Target, a GNAT family N-acetyltransferase: MIAEVTTNGGAAGVLLRSKSIIADDPASWSATEVGAGGMTESLVRPIYSALATRHSSVALGDDRAKRFLPSISPFACSRNDSADAVAALAGLVEPGDGLVFLQGDPVVLPDVLTAEISADGVQLVAEAPIESGPDPEIMRLGPADAADMLALATIAQPGPFTLEAQRLGVFWGVRRDGVLVAMAGERLGQPGFTEVSGVATHPDFRGLGLARRLSLRVAADICARGERPFLHAYAANAAAIALYRSIGFSVSRPMFVCFARRNA

Starting nanobody, numbered sequentially along the chain: QVQLVESGGGLVQAGDSLRLSCAASGRTYFFIGFGWFRQAPGKERERVASIRGPKGYTDYADSVKGRFTISRDNAKRTLYLQMNTLKPEDTAVYYCAATDILGFQYWGQGTQVTVSS

All structures and binding outcomes described here were computed, and none was measured in an experiment.

## Variant 1

The replacement p.Ile101Ser exchanged a branched hydrophobic side chain in the binder's CDR3 for a small hydroxyl-bearing one. The starting design, which served as the incumbent, had no reliable placement on the target, so Ile101 had no assignable partners. On assessment, the variant was predicted to underperform the incumbent and was discarded. Its placement was also uncertain, leaving no contacts to explain the result.

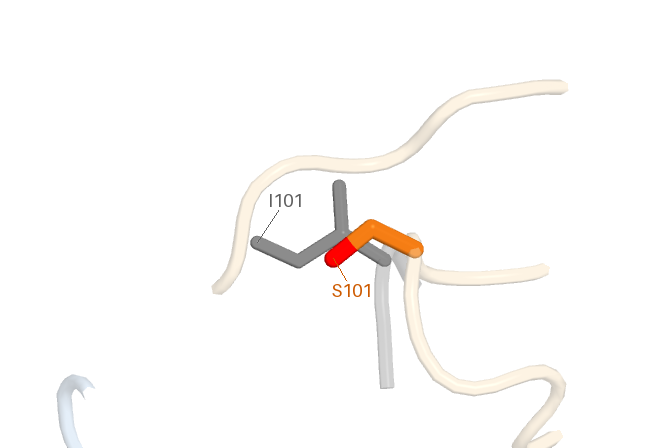
Close-up of p.Ile101Ser with the old binder laid onto the new pose, old side chain gray and new one orange; target residues, blue in these views, are too distant to be drawn. Each close-up shows one of several predicted models, with close polar atoms joined by dashes; the description keeps to bonds found in a majority of the models.

## Variant 2

In p.Ile32Phe/p.Tyr106Arg, the binder gained an aromatic ring in CDR1 and traded one for a positive charge in CDR3. Neither original residue had known contacts. The pair amounted to a downgrade in predicted binding and was dropped. No dependable pose emerged, and the two effects could not be separated.

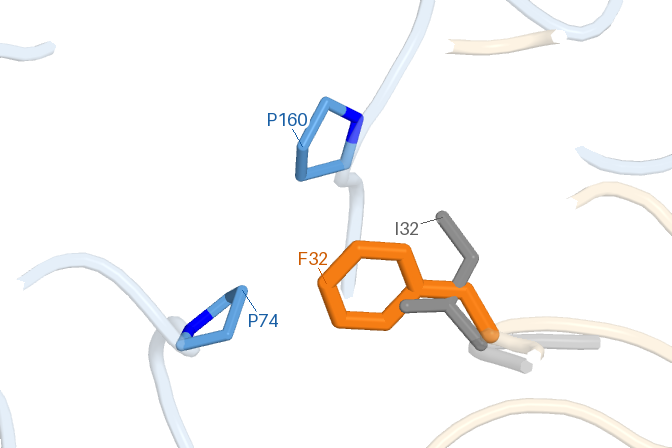
Close-up of p.Ile32Phe with target Pro74 and Pro160, the old binder laid onto the new pose.

## Variant 3

The replacements p.Tyr29Val/p.Lys55Tyr shortened a CDR1 side chain and substituted an aromatic residue for a CDR2 lysine, both at positions without established partners. With these included, the binder was expected to bind less well than the incumbent, which was retained. The complex remained too ill-defined to suggest a reason.

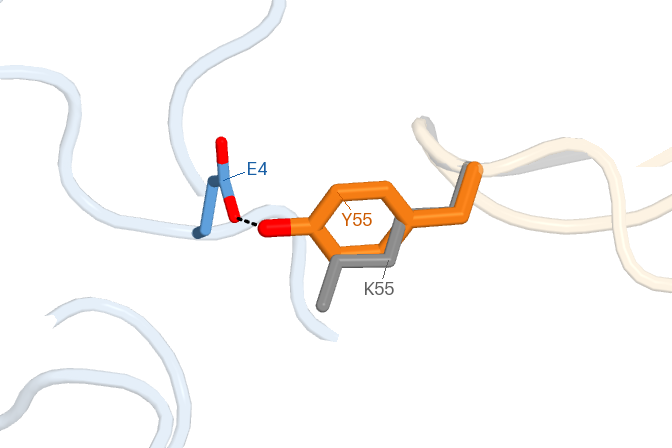
Close-up of p.Lys55Tyr with target Glu4, the old binder laid onto the new pose.

## Variant 4

In p.Tyr29Asn/p.Phe104Glu, aromatic residues in CDR1 and CDR3, neither with assignable contacts, became polar and acidic, respectively. Predicted affinity fell when the pair was introduced, and it was not kept. Losing both rings may have removed surface suitable for burial, but there was no trustworthy pose to support this.

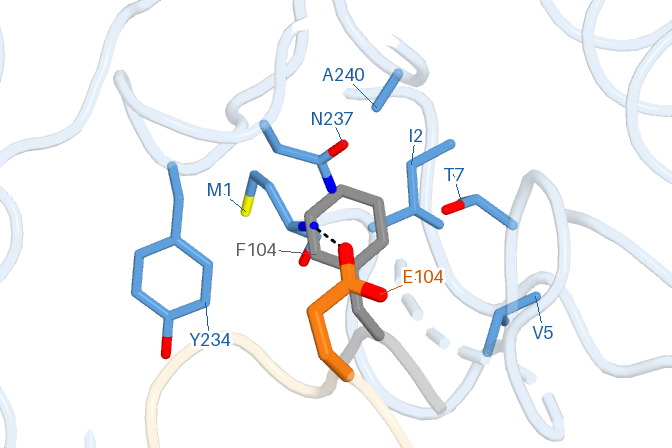
Close-up of p.Phe104Glu with target residues including Tyr234, Asn237 and Ala240.

## Variant 5

The replacements p.Ile32Tyr/p.Gly33Pro put a phenolic ring and a rigid proline at adjacent CDR1 positions whose partners were unknown. The modelled complex was less stable once the binder acquired them, so the incumbent stood. Proline forbids many backbone conformations open to glycine, although the still unresolved binding mode left the cause open.

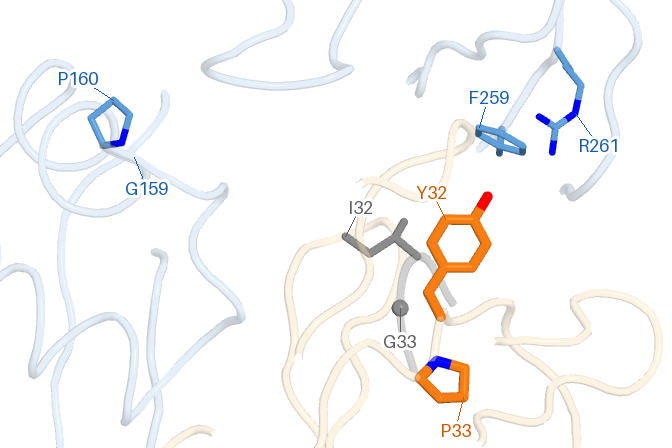
Close-up of p.Ile32Tyr/p.Gly33Pro with target Gly159, Pro160, Phe259 and Arg261.

## Variant 6

In p.Thr99Pro/p.Leu102Phe, CDR3 lost a hydroxyl group and gained both a backbone constraint and an aromatic ring. Neither old residue could be located against the target. The variant was assessed as a weaker predicted binder than the incumbent and was set aside. It found no convincing placement, and neither replacement could be blamed individually.

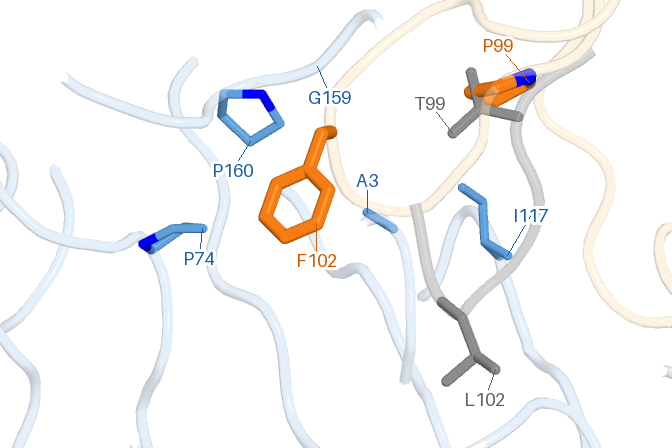
Close-up of p.Thr99Pro/p.Leu102Phe with target residues including Pro74, Ile117 and Pro160, the old binder laid onto the new pose.

## Variant 7

The replacements p.Pro54Glu/p.Asp100Val added a negative charge to CDR2 and removed one from CDR3, again at positions without defined contacts. Together they represented a step down in computed binding and were rejected. The model offered no reliable interface from which to infer why.

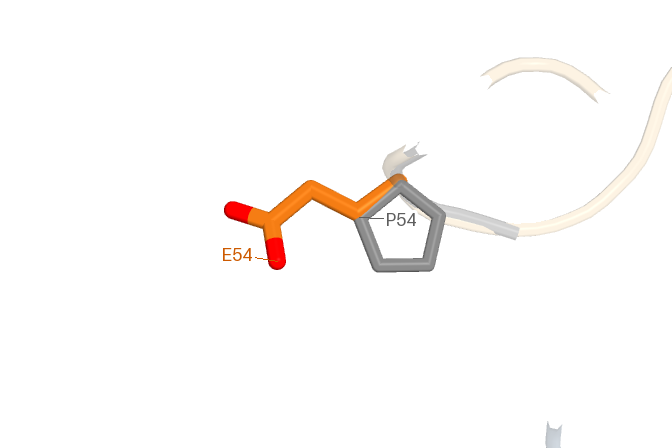
Close-up of p.Pro54Glu with the old binder laid onto the new pose and no target residue near enough to be drawn.

## Variant 8

The single replacement p.Phe104Leu kept this CDR3 position hydrophobic while removing its ring, which had no established partner. A binder carrying it was predicted to trail the incumbent, and the starting sequence was kept. The comparison hinted that hydrophobicity alone was insufficient here, though neither design had a credible pose.

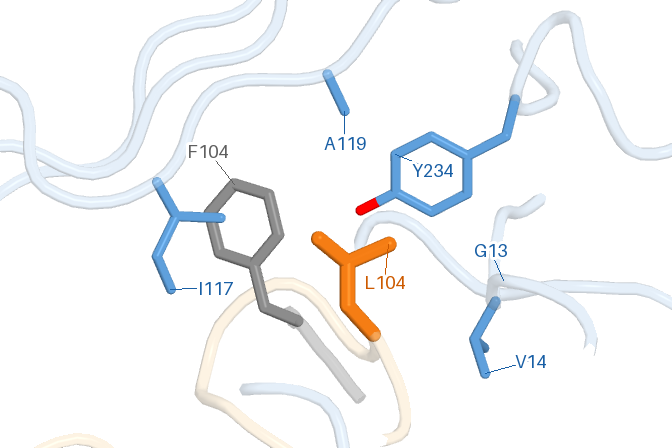
Close-up of p.Phe104Leu with target residues including Ile117, Ala119 and Tyr234, the old binder laid onto the new pose.

## Variant 9

In p.Phe30Ile, a CDR1 ring without assignable contacts gave way to a smaller, β-branched side chain. Predicted affinity rose sharply, and the variant became the incumbent.

The binder now adopted a well-defined pose. Its Ile30 lay against target Val100, Ile117, Val257, Cys258 and Phe259, and its backbone formed a hydrogen bond with target Tyr234. These strand residues presented a largely nonpolar patch. Isoleucine probably fitted the patch better than the broader phenylalanine, burying hydrophobic surface while holding the backbone within hydrogen-bonding reach. As the only change, it accounted for the gain.

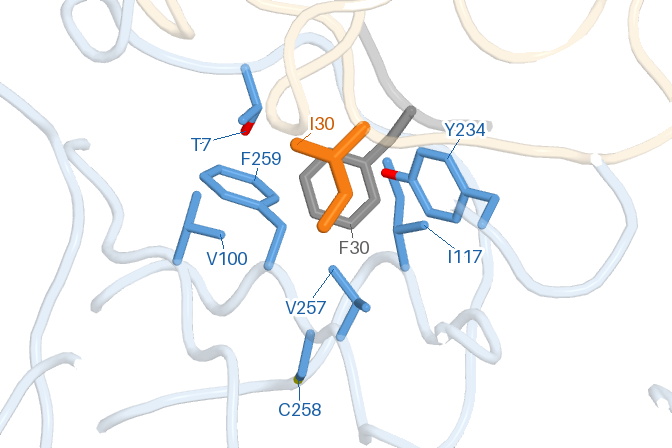
Close-up of p.Phe30Ile with target residues including Val100, Ile117, Tyr234, Cys258 and Phe259.

## Variant 10

The replacements p.Phe34Trp/p.Asp59Glu enlarged a CDR1 aromatic residue and lengthened a CDR2 acid. Binder Phe34 had only grazed target Ile155, and binder Asp59 had made marginal contact with target Pro158. With both acquired, the complex was predicted to be more stable, and the pair was carried forward.

Neither Trp34 nor Glu59 touched the target consistently. Elsewhere, binder Pro54 came to rest against target Gly98, and binder Lys55 against target Asp97. The benefit may therefore have been indirect, through the seating of CDR2, but the contacts did not show which replacement was responsible.

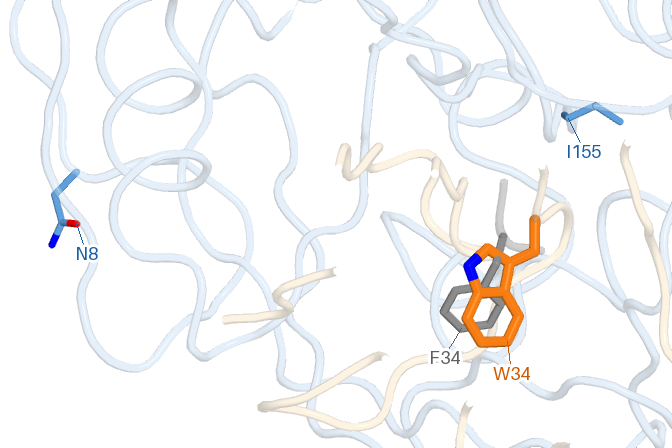
Close-up of p.Phe34Trp with target Asn8 and Ile155.

## Variant 11

In p.Pro54Val/p.Leu102Phe, a CDR2 proline became valine and a CDR3 leucine became aromatic. Binder Pro54 had contacted target Asp97, Gly98 and Phe259, while binder Leu102 had sat against the target's own Leu102, His232, Ala233 and Tyr234. The variant was predicted to outperform the incumbent and replaced it.

Val54 retained only target Phe259, whereas Phe102 kept all the leucine's partners. Binder Gln1 and Thr99 gained hydrogen bonds to target Asn237 and Gln157, respectively, and binder Phe104 reached target Tyr244. Binder Ile101 lost contact with target Pro74. The larger ring at position 102 may have filled its partly aromatic site more fully, or valine may have let CDR2 relax. Neither was isolated, and p.Leu102Phe had also appeared in the unsuccessful variant 6, so any benefit from it seemed to depend on the surrounding sequence.

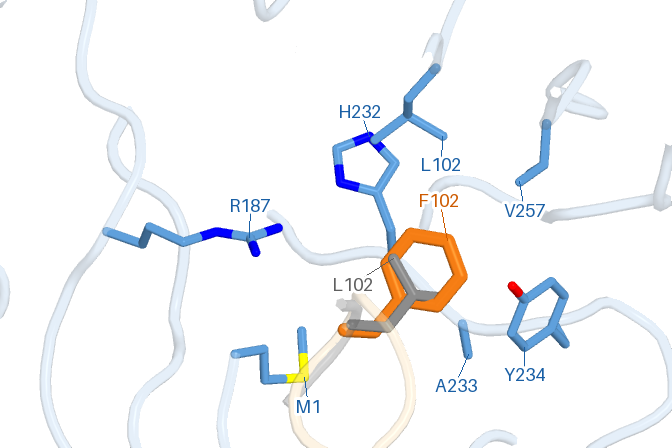
Close-up of p.Leu102Phe with target residues including Leu102, His232, Ala233 and Tyr234.

## Variant 12

The replacements p.Ile30Pro/p.Phe104Leu altered hydrophobic contacts in CDR1 and CDR3. In the incumbent, Ile30 met target Val100, Ile117, Cys258 and Phe259, with a backbone hydrogen bond to Tyr234. Binder Phe104 rested on target Ala233, Ala240 and Tyr244. The pair was a severe downgrade in predicted binding and was discarded.

The binder moved on the target. Pro30 kept the backbone hydrogen bond and touched target Ile117, Ala119, Tyr234 and Phe259, but lost Val100 and Cys258. Leu104 merely brushed the ring's former site. Hydrogen bonds from binder Gln1, Arg52 and Thr99 disappeared. Binder Val54 gained contact with target Gly98 and a backbone hydrogen bond to target Arg261, but binder Arg72 also approached that like charge. Both smaller side chains probably filled their sites less well, in unknown proportions.

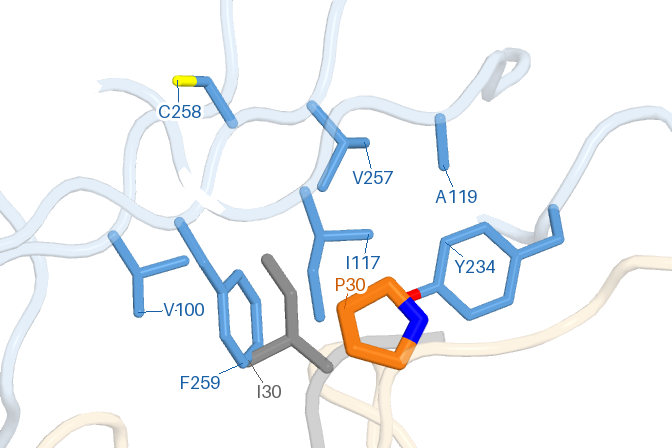
Close-up of p.Ile30Pro with target residues including Val100, Ile117, Ala119, Tyr234 and Phe259.

## Variant 13

In p.Phe104Gln/p.Tyr106Gln, two CDR3 aromatic residues became flexible amides. Phe104 had contacted target Ala233, Ala240 and Tyr244, and Tyr106 had been hydrogen-bonded to target Asn237. With these replacements included, the binder was expected to fall far behind the incumbent, which was retained.

Gln104 formed a hydrogen bond to target Asn237 but gave up the nonpolar packing, and Gln106 had no persistent partner. The pose changed, bringing binder Val54 to target Gly98 and binder Trp107 to target Pro203. Binder Gln1 and Arg52 lost their hydrogen bonds, and binder Phe37 left target Gln157. An amide hydrogen bond was probably poor compensation for a buried ring, consistent with the other results at position 104, although the loss of Tyr106 may also have contributed.

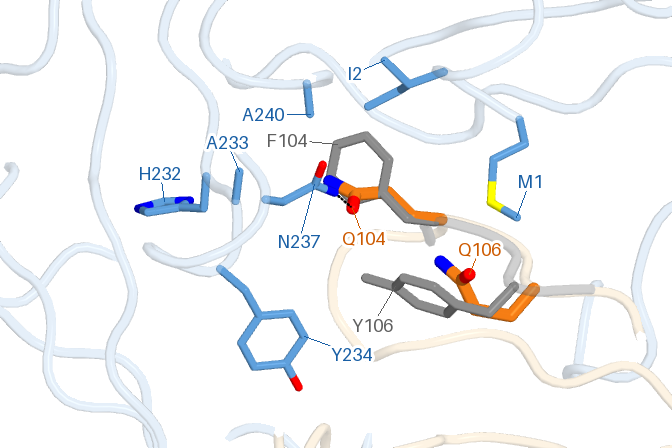
Close-up of p.Phe104Gln/p.Tyr106Gln with target residues including Ala233, Tyr234, Asn237 and Ala240.

## Variant 14

The replacements p.Ser50Leu/p.Val54His enlarged two CDR2 side chains. Ser50 had lain against target Pro158, and Val54 against target Phe259. Computed affinity dropped steeply on their introduction, and they were not kept.

Leu50 still touched target Pro158. His54 contacted target Asp97, Gly98 and Phe259, forming hydrogen bonds to Asp97, Arg261 and the Gly98 backbone. The binder was displaced, however: its Phe37 and Thr99 lost target Gln157, and its Arg52 lost the hydrogen bond to the target Pro158 backbone. Leucine may have crowded this target loop, or histidine may have drawn the binder away from it. The added local bonds evidently did not offset the disruption.

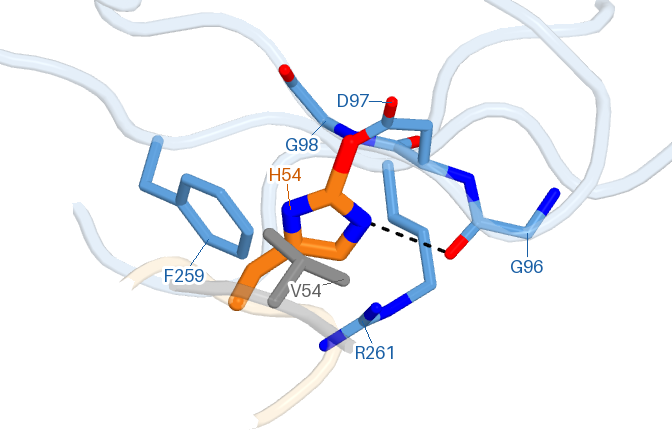
Close-up of p.Val54His with target Gly96, Asp97, Gly98, Phe259 and Arg261.

## Variant 15

In p.Gly33Ile/p.Gly103Asn, glycines in CDR1 and CDR3 acquired side chains. Gly33 had lightly touched target Pro158 and Gly159, and Gly103 had skimmed target Val199. The resulting complex was predicted to be much less stable, and the incumbent stood.

Ile33 contacted target Pro158, while Asn103 met target Gly198 and formed a hydrogen bond to Ser197. Binder Gln105 also gained a bond to the target Val199 backbone. Against this, binder Ile32 left target Pro160, and the hydrogen bonds from binder Gln1 and Arg52 were lost. One or both glycines probably allowed a close approach or a backbone shape that larger residues could not.

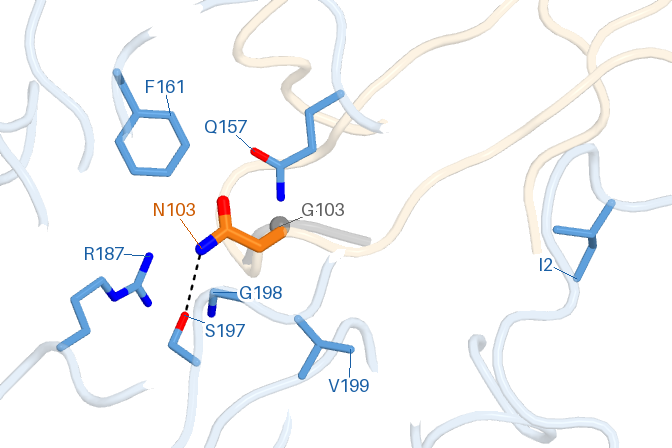
Close-up of p.Gly103Asn with target residues including Gln157, Ser197, Gly198 and Val199.

## Final design and target preferences

The best design overall was variant 11, carrying p.Phe30Ile/p.Phe34Trp/p.Pro54Val/p.Asp59Glu/p.Leu102Phe. It had a confidently modelled interface and was predicted to bind far better than the starting nanobody.

Final sequence: QVQLVESGGGLVQAGDSLRLSCAASGRTYIFIGWGWFRQAPGKERERVASIRGVKGYTEYADSVKGRFTISRDNAKRTLYLQMNTLKPEDTAVYYCAATDIFGFQYWGQGTQVTVSS

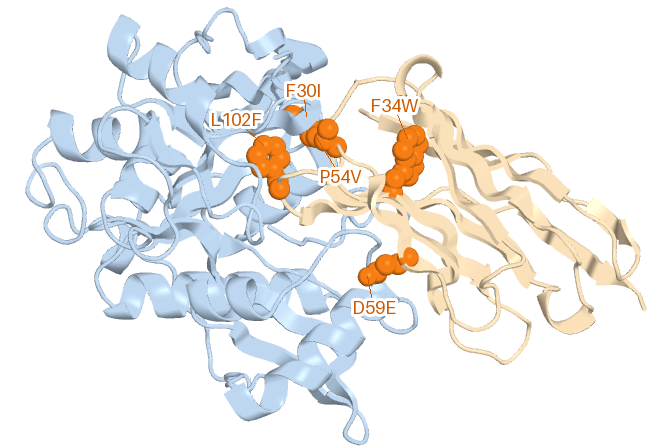
The whole final complex, with the target pale blue, the binder pale orange and side chains differing from the start shown as orange spheres.

The predictions favored three main areas of contact. The best supported was a branched aliphatic residue at binder position 30, with isoleucine against target Val100, Ile117, Cys258 and Phe259 and its backbone bonded to Tyr234. The second was the hydrophobic CDR3. Here binder Ile101 met target Phe75 and Val100, binder Phe102 met target Leu102 and His232 to Tyr234, and binder Phe104 met target Ala233, Ala240 and Tyr244. The third was the target loop from Gln157 to Pro160, held by packing from binder Ile32, Phe37 and Ser50 and by hydrogen bonds from Arg52 and Thr99. At the margins, binder Gln1 and Tyr106 bonded to target Asn237, and binder Val54 touched target Phe259.

The predictions disfavored phenylalanine at binder position 30 and every tested departure from phenylalanine at 104. Proline at 30 and added bulk at 33, 50 or 103 also fared poorly, though only in paired replacements. Every large predicted loss broke the hydrogen bond from binder Arg52 to the target Pro158 backbone, so the models favored preserving that bond and the existing nonpolar fit over adding polar contacts that disturbed them.